# Designing a minibinder for a molybdopterin synthase subunit

The target is the molybdopterin synthase sulfur carrier subunit from Rotaria.

Target sequence, possibly one domain of the protein: MSSIQVTILYFGRLRELVGTSSEKLDFDPSISYTSQTILARIIENRPILKSILISNCFRLAVNQEYLPESDFVKFNKQSEIALLPPFGGG

Starting binder: LEELIADLRVLSPGEQERDIRYARRVERRRIRHKYREAIRRGAPPAESNAQRAAALARLERQVAQVRAALQ

Predicted complex (target, then binder):
């Protein structure tokens, strides 16, 4: 199998823009992704999200941990990606 | 914080609580990781533990403020 479905969780007003709280999106389990390439894949799937995600108003979490900009992640069938509004800066 | 509250107001109470709990969990993990890494890099453990506790307490106050605003 050359791809897997990863669950994308939409929070706050992203839920309104997308029309659902979650969906499955295909990712290649052999590729190491950065936050930028993850967002690019999400925007490719949902172009309406481009302006809000580029504005850095939301934070990206993988398996309930924020992904630092310089880090890579590979996905598996249990992976989840969350687009969270910033809860607090501290 | 007001932006987060505004984003949540358009949701049902169940959805609000689910969003709050998820975001709180992720932020708690970030805080714990930050201070664990600081100690690994040589920061004084007692000072780092105090800073972690203060950051966690601040988060809990923010959570309480958000929940109160949505009532």
């Amino acid at each position: 199998m050359s791809s897997i479905q990863v669950t994308i969780l939409y929070f706050g007003r992203l839920r309104e823009l997308v029309g659902t709280s979650s969906e499955k999106l295909d990712f290649d389990p052999s590729i190491s992704y950065t936050s930028q390439t993850i967002l690019a894949r999400i925007i490719e799937n949902r172009p309406i999200l481009k302006s809000i995600l580029i504005s850095n108003c939301f934070r990206l979490a993988v398996n309930q941990e924020y992904l630092p900009e310089s880090d890579f992640v590979k996905f598996n069938k249990q992976s989840e990606i969350a687009l969270l509004p910033p809860f607090g800066g501290g | 914080l007001e932006e987060l509250i505004a984003d949540l107001r358009v949701l049902s109470p169940g959805e609000q609580e689910r969003d709050i709990r998820y975001a709180r969990r992720v932020e708690r993990r970030r805080i714990r990781h930050k201070y664990r890494e600081a100690i690994r890099r040589g920061a004084p453990p007692a000072e780092s533990n105090a800073q972690r506790a203060a950051a966690l307490a601040r988060l809990e106050r923010q959570v309480a403020q958000v929940r109160a605003a949505l009532q």

Every structure and outcome here is predicted by computation, and none comes from a laboratory measurement.

## 1. V10I+R18L

Q: The binder's loop residue V10 only grazes target E16, and its R18, in helix 2, lies near the like charge of target R15. What does V10I+R18L do?

A: The mutant is level with the starting design by the score and is set aside. I10 rests against target R13 and E16, while L18 just brushes target F11. Removing a possible repulsion and adding a little contact apparently amount to little.

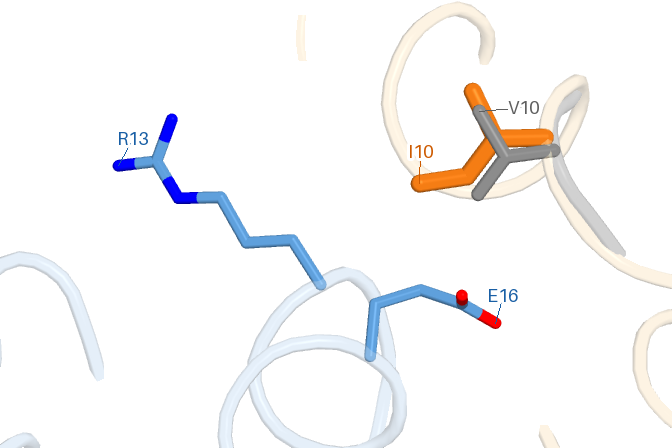
V10I beside target R13 and E16, with the old side chain in gray, the new one in orange and target residues in blue. In every panel, a dashed line is a polar contact in that particular model; the text goes by what most predictions agree on, which may be fewer bonds.

## 2. V63L

Q: In the binder's helix 3, V63 leans on target F87. How does the longer side chain of V63L fare?

A: The score hardly moves, so the starting design stays. L63 meets the same ring, and binder E27 gains a hydrogen bond to target Y66. Either hydrophobic side chain seems adequate here.

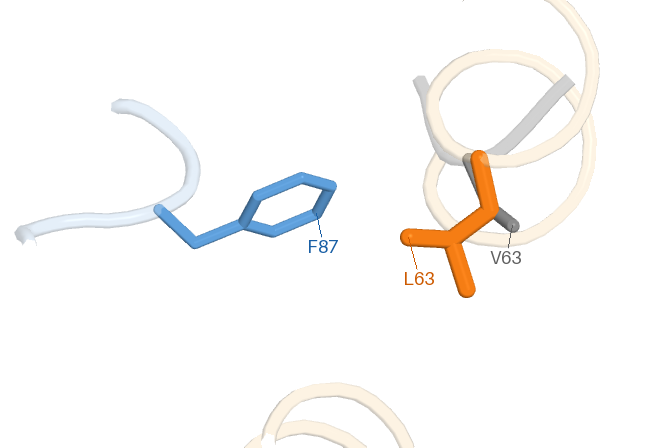
V63L beside target F87.

## 3. D7N

Q: D7, in the binder's helix 1, lies against target R13 and forms a salt bridge with it. What happens when D7N removes the charge?

A: This mutant is superior by the score and becomes the best design so far. N7 still touches target R13, now hydrogen bonds to its backbone, and also reaches target P85. An amide can donate a hydrogen bond where a carboxylate cannot, which may be worth more here than the salt bridge.

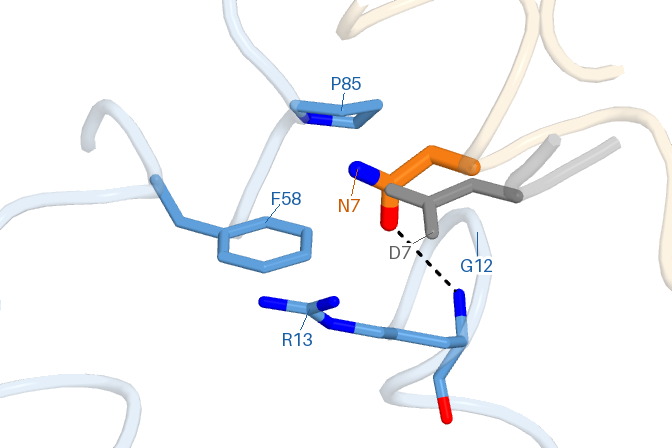
D7N among target G12, R13, F58 and P85.

## 4. Y22W+R25M+V63L

Q: Binder Y22, in helix 2, sits among target L9, F11, Q64, A82 and L84 and hydrogen bonds to target E80. Binder R25 skims target Q64, and binder V63 touches target F87. What comes of Y22W+R25M+V63L?

A: By the score it is far inferior, and it is dropped. The binder can no longer be placed reliably on the target. Tryptophan is bulkier than tyrosine and lacks its hydroxyl, so Y22W is a likely cause, though the changes are not separated.

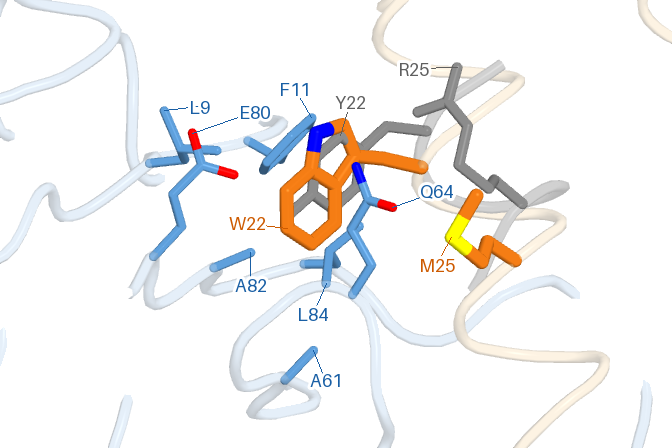
Y22W and R25M with target L9, F11, Q64, E80 and L84.

## 5. N7S+R29Q

Q: Binder N7 hydrogen bonds to the backbone of target R13. In helix 2, binder R29 bonds to the backbone of target N63 and touches target Q64 and E65. Where does N7S+R29Q land?

A: It roughly ties with the best design so far, which stays. S7 touches target G12 and makes a backbone hydrogen bond with target R15, while Q29 bonds to the backbone of target Y66. Among other shifts, binder E27 gains a salt bridge to target R59 and binder D19 loses its bond to target G12. Gains and losses may cancel.

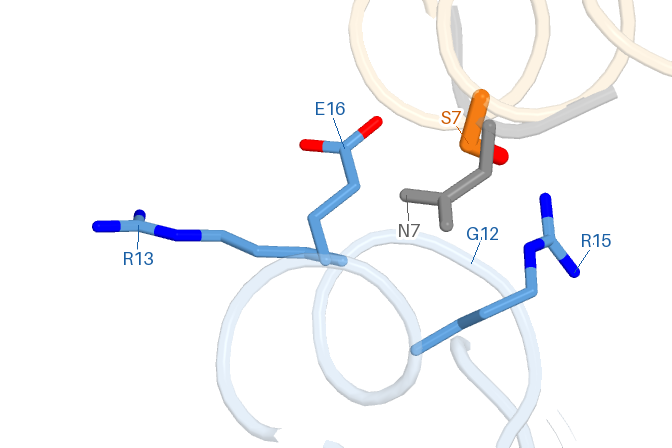
N7S near target G12, R13, R15 and E16, with the old binder laid onto the new pose.

## 6. N7Y

Q: Besides making its backbone hydrogen bond, binder N7 fits against target R13 and P85. How does an aromatic ring do there, in N7Y?

A: The mutant is inferior by the score, and asparagine stays. No dependable arrangement of the complex emerges. The ring is probably too large for a site so close to the target's backbone.

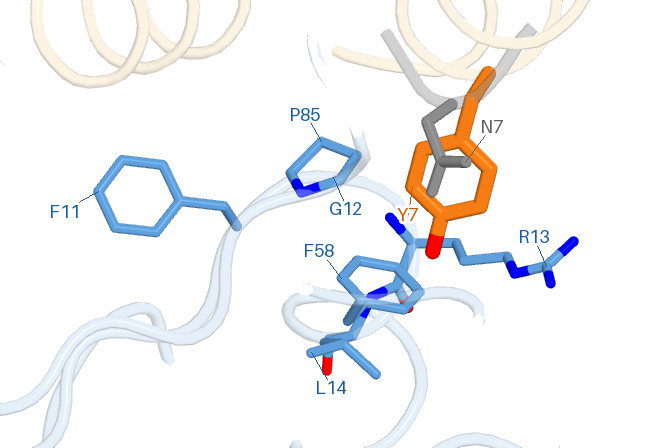
N7Y near target G12, R13, F58 and P85, with the mutant laid onto the earlier design's pose.

## 7. E15G+D19I+R30F

Q: Along the binder's helix 2, E15 and D19 both form salt bridges with target R15. D19 also touches target F11 and bonds to the backbone of target G12, while binder R30 lies on target Y66. What follows from E15G+D19I+R30F?

A: The result is far inferior by the score and is discarded. Its position on the target is too uncertain to read contacts from. Losing both acidic partners of target R15 is a plausible cause, and glycine may loosen the helix, but no single change can be blamed.

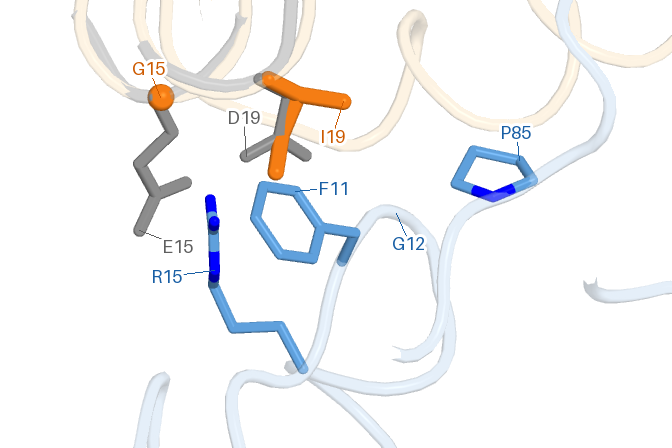
D19I and E15G near target F11, G12, R15 and P85, with the mutant laid onto the earlier design's pose.

## 8. R18Y+S48A

Q: Neither binder R18, in helix 2, nor binder S48, in helix 3, keeps any lasting contact with the target. What is the effect of R18Y+S48A?

A: The pair proves superior by the score, and both changes are carried forward. Y18 settles against target F11, and binder E27 now touches and hydrogen bonds to target Y66. A48 stays out of the interface. The meeting of two aromatic rings is an appealing explanation, although R18Y is not tested alone.

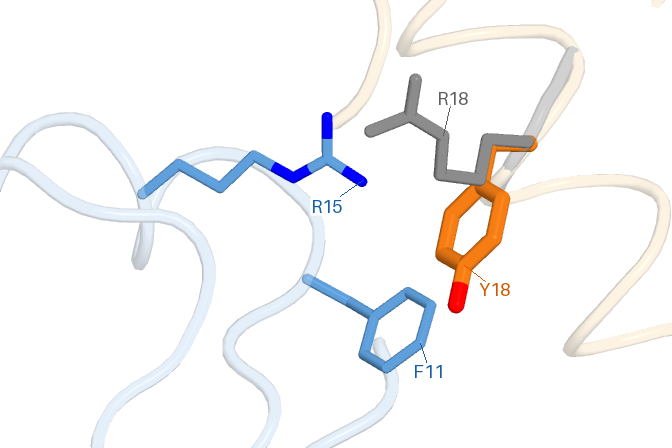
R18Y beside target F11 and R15.

## 9. N7R

Q: Binder N7 now touches target R13, F58 and P85, and both its side chain and its backbone hydrogen bond to the backbone of R13. What about N7R?

A: Arginine is far inferior by the score and is not kept. The prediction settles on no trustworthy pose. A long, positive side chain probably cannot reproduce the short amide's bond, and target R13 may repel it.

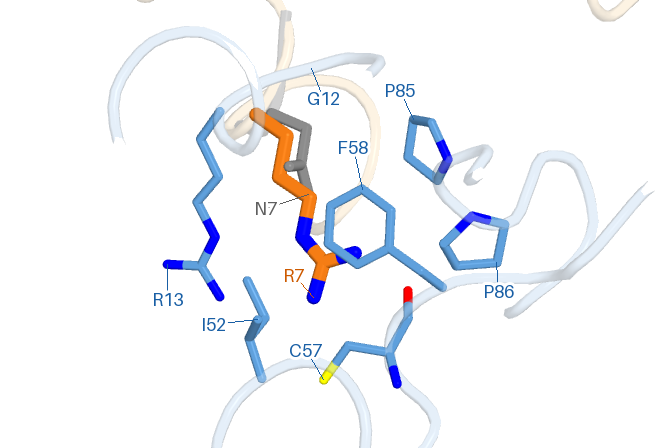
N7R near target R13, F58, P85 and P86, with the mutant laid onto the earlier design's pose.

## 10. N7D

Q: With binder Y18 and A48 in place, and binder N7 holding the backbone of target R13, what does a return to aspartate, N7D, bring?

A: It gives a design inferior by the score, so N7 remains. D7 recovers the salt bridge with target R13 but gives up the backbone bonds and the contacts with target F58 and P85. Binder E15 also loses its salt bridge to target R15. Again the site seems to value backbone hydrogen bonding above charge pairing.

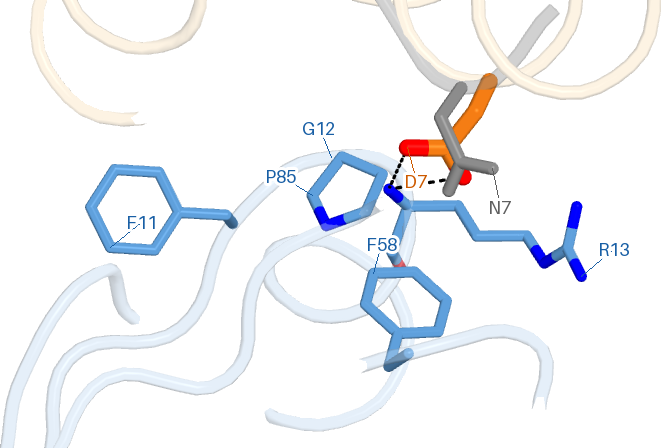
N7D among target G12, R13, F58 and P85.

## 11. A23I

Q: The small A23, in the binder's helix 2, touches target F87. What happens when A23I enlarges it?

A: By the score this mutant is superior, and it takes over as the best design so far. I23 reaches both P85 and F87 of the target. Binder E3 picks up target P86, while binder V63 loses touch with F87. The larger hydrophobic side chain likely fills space that alanine leaves open over this nonpolar loop.

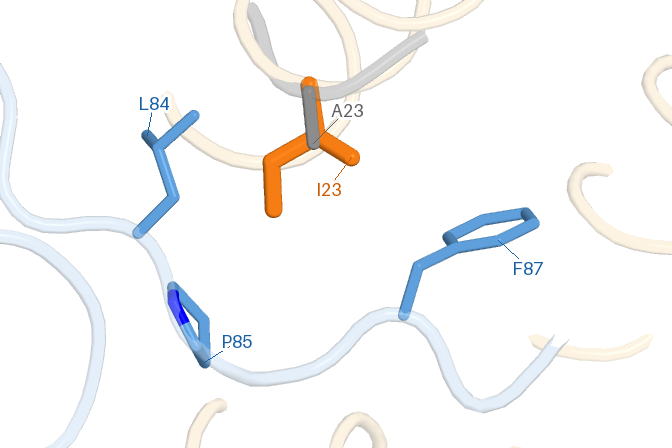
A23I beside target L84, P85 and F87.

## 12. R29N+N49Q+A68R

Q: Binder R29 bonds to the backbone of target N63 and rests on target Q64. N49 and A68, in the binder's helix 3, have no regular target partner. How does R29N+N49Q+A68R compare?

A: It scores about the same and is not adopted. N29 bonds to the backbone of target Q64, binder N7 adds a bond to target R13, and Q49 and R68 remain off the interface. Trading one backbone partner for its neighbor looks like an even exchange.

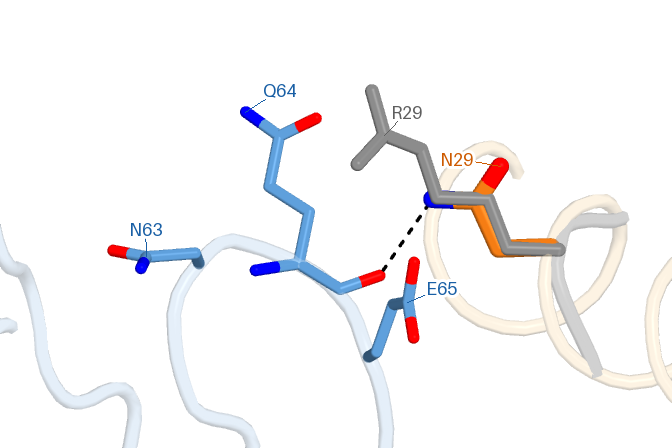
R29N beside target N63, Q64 and E65.

## 13. R29N+P44S

Q: Binder R29 still meets target N63 and Q64, whereas P44, in a binder loop, has no consistent contact. What does R29N+P44S yield?

A: The two designs are comparable by the score, and the earlier one stays. N29 bonds to the backbone of target Q64 and touches target E65, while S44 finds no partner. This stretch of target backbone appears to accept various polar side chains.

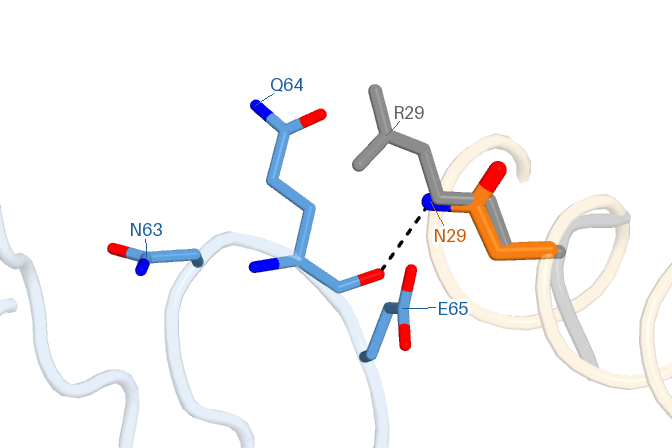
R29N with target N63, Q64 and E65.

## 14. V10M+V26I+R30P

Q: Binder V10 touches target R13 and E16. In helix 2, binder V26 sits against target Q64, Y66 and L84, and binder R30 against Y66. What is the verdict on V10M+V26I+R30P?

A: The mutant is inferior by the score and is left behind. M10 keeps the same partners, but I26 loses target L84, P30 loses target Y66, and binder Y22 no longer lies against target E80. Proline tends to distort a helix, making R30P a suspect, though the other changes may contribute.

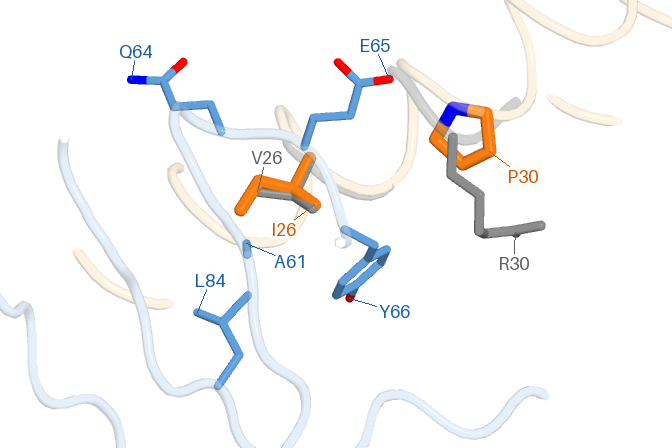
V26I and R30P near target Q64, Y66 and L84.

## 15. K34D

Q: K34, farther along the binder's helix 2, has no persistent contact with the target. Does reversing its charge with K34D matter?

A: The score is essentially unchanged, and lysine stays. D34 finds no partner either, so the position is probably too remote for its charge to count.

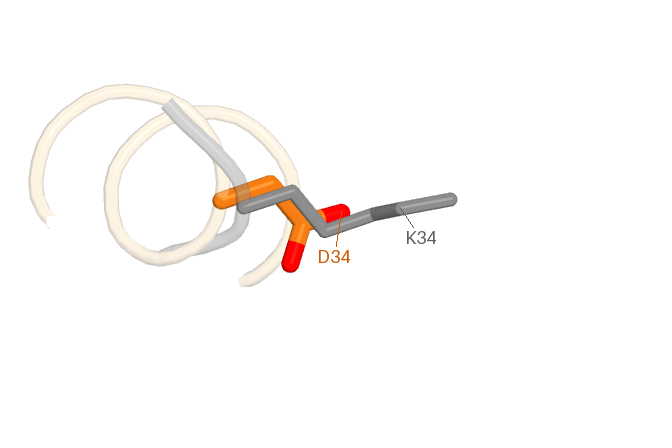
K34D, with no target residue near enough to draw.

## 16. A6R

Q: Binder A6 sits next to N7 in helix 1 but does not itself engage the target. What does the long side chain of A6R do?

A: It leaves the design on a par by the score and is not retained. R6 forms no lasting contact, presumably because neighboring residues in a helix point in different directions.

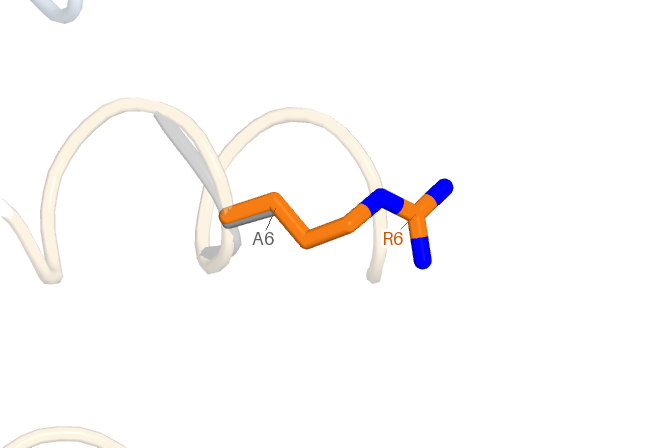
A6R, with no target residue close enough to show.

## 17. Q62A

Q: Q62, in the binder's helix 3, lies against target F87. What happens when Q62A trims it?

A: There is little difference by the score, so glutamine remains. A62 still touches target F87, which suggests that this contact does not need the amide.

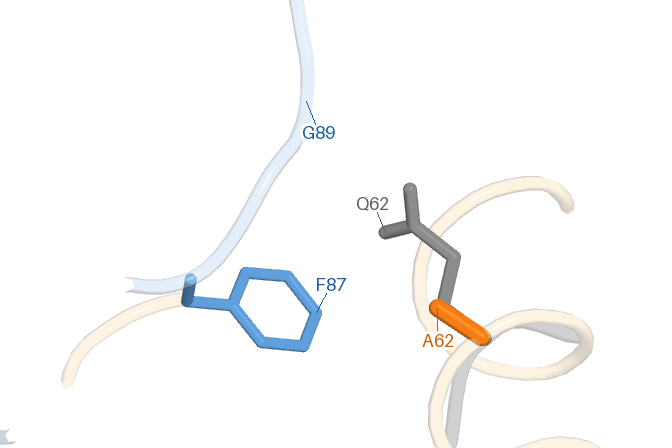
Q62A beside target F87 and G89.

## 18. L1S+R29N+A68R

Q: L1, at the binder's N terminus, touches target F87. Binder R29 meets target N63 and Q64, and binder A68 has no regular partner. How does L1S+R29N+A68R turn out?

A: It is superior by the score, and all three changes enter the best design so far. S1 lightly brushes target G88 and G89, N29 bonds to the backbone of target Q64, and R68 stays off the interface. R29N and A68R make no difference alongside N49Q, which points toward L1S without isolating it. The contacts do not explain the gain.

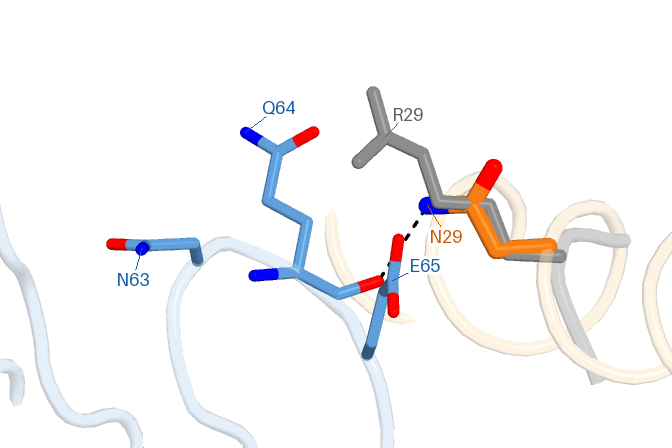
R29N next to target N63, Q64 and E65.

## 19. R25K

Q: R25, in the binder's helix 2, now rests on target Q64. What does R25K make of that contact?

A: The mutant roughly matches the best design so far by the score, and arginine is kept. K25 touches target Q64 too, so either long, positive side chain seems to serve.

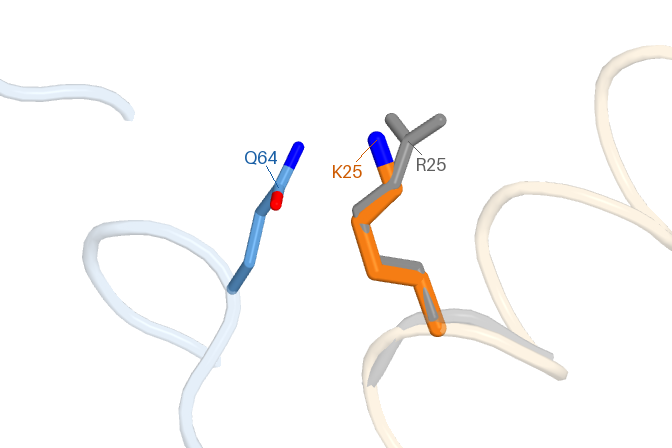
R25K beside target Q64.

## The best design overall

The best design is mutant 18, which carries L1S+D7N+R18Y+A23I+R29N+S48A+A68R relative to the start. It is far superior to the starting design by the score, and its interface is predicted with confidence.

Final binder: SEELIANLRVLSPGEQEYDIRYIRRVERNRIRHKYREAIRRGAPPAEANAQRAAALARLERQVAQVRRALQ

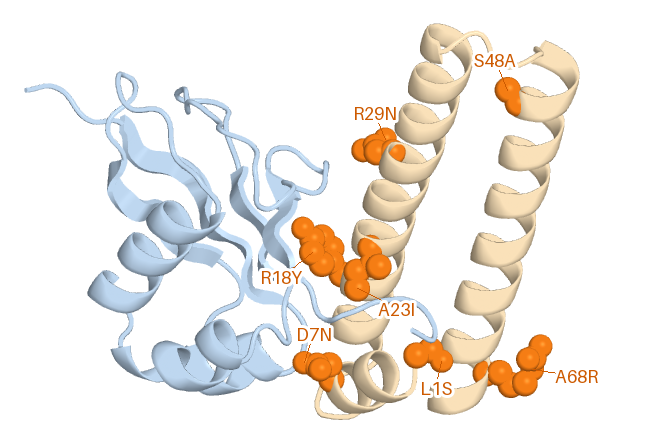
The whole final complex, with the target in pale blue, the binder in pale orange and the side chains that differ from the start as orange spheres.

## What this target wants from a binder

The predictions favor a compact, neutral, polar side chain at binder position 7, where asparagine bonds to the backbone of target R13. At binder position 23 they prefer isoleucine to alanine, covering target P85 and F87. Both preferences rest on single changes.

Helix 2 carries much of the remaining modelled interface, though the evidence there comes from combined changes. The favored design has acidic E15 and D19 facing target R15, and aromatic Y18 on target F11. Its Y22 covers the target's strands while bonding to target E80, and its hydrophobic V26 reaches target L84. Binder position 29 accepts several polar side chains that bond to the target's backbone, and the single changes tried at binder positions 6, 25, 34, 62 and 63 matter little.

The predictions argue against bulk or charge at binder position 7. Less certainly, they also disfavor tryptophan at 22, removing the acids at 15 and 19, and proline within helix 2.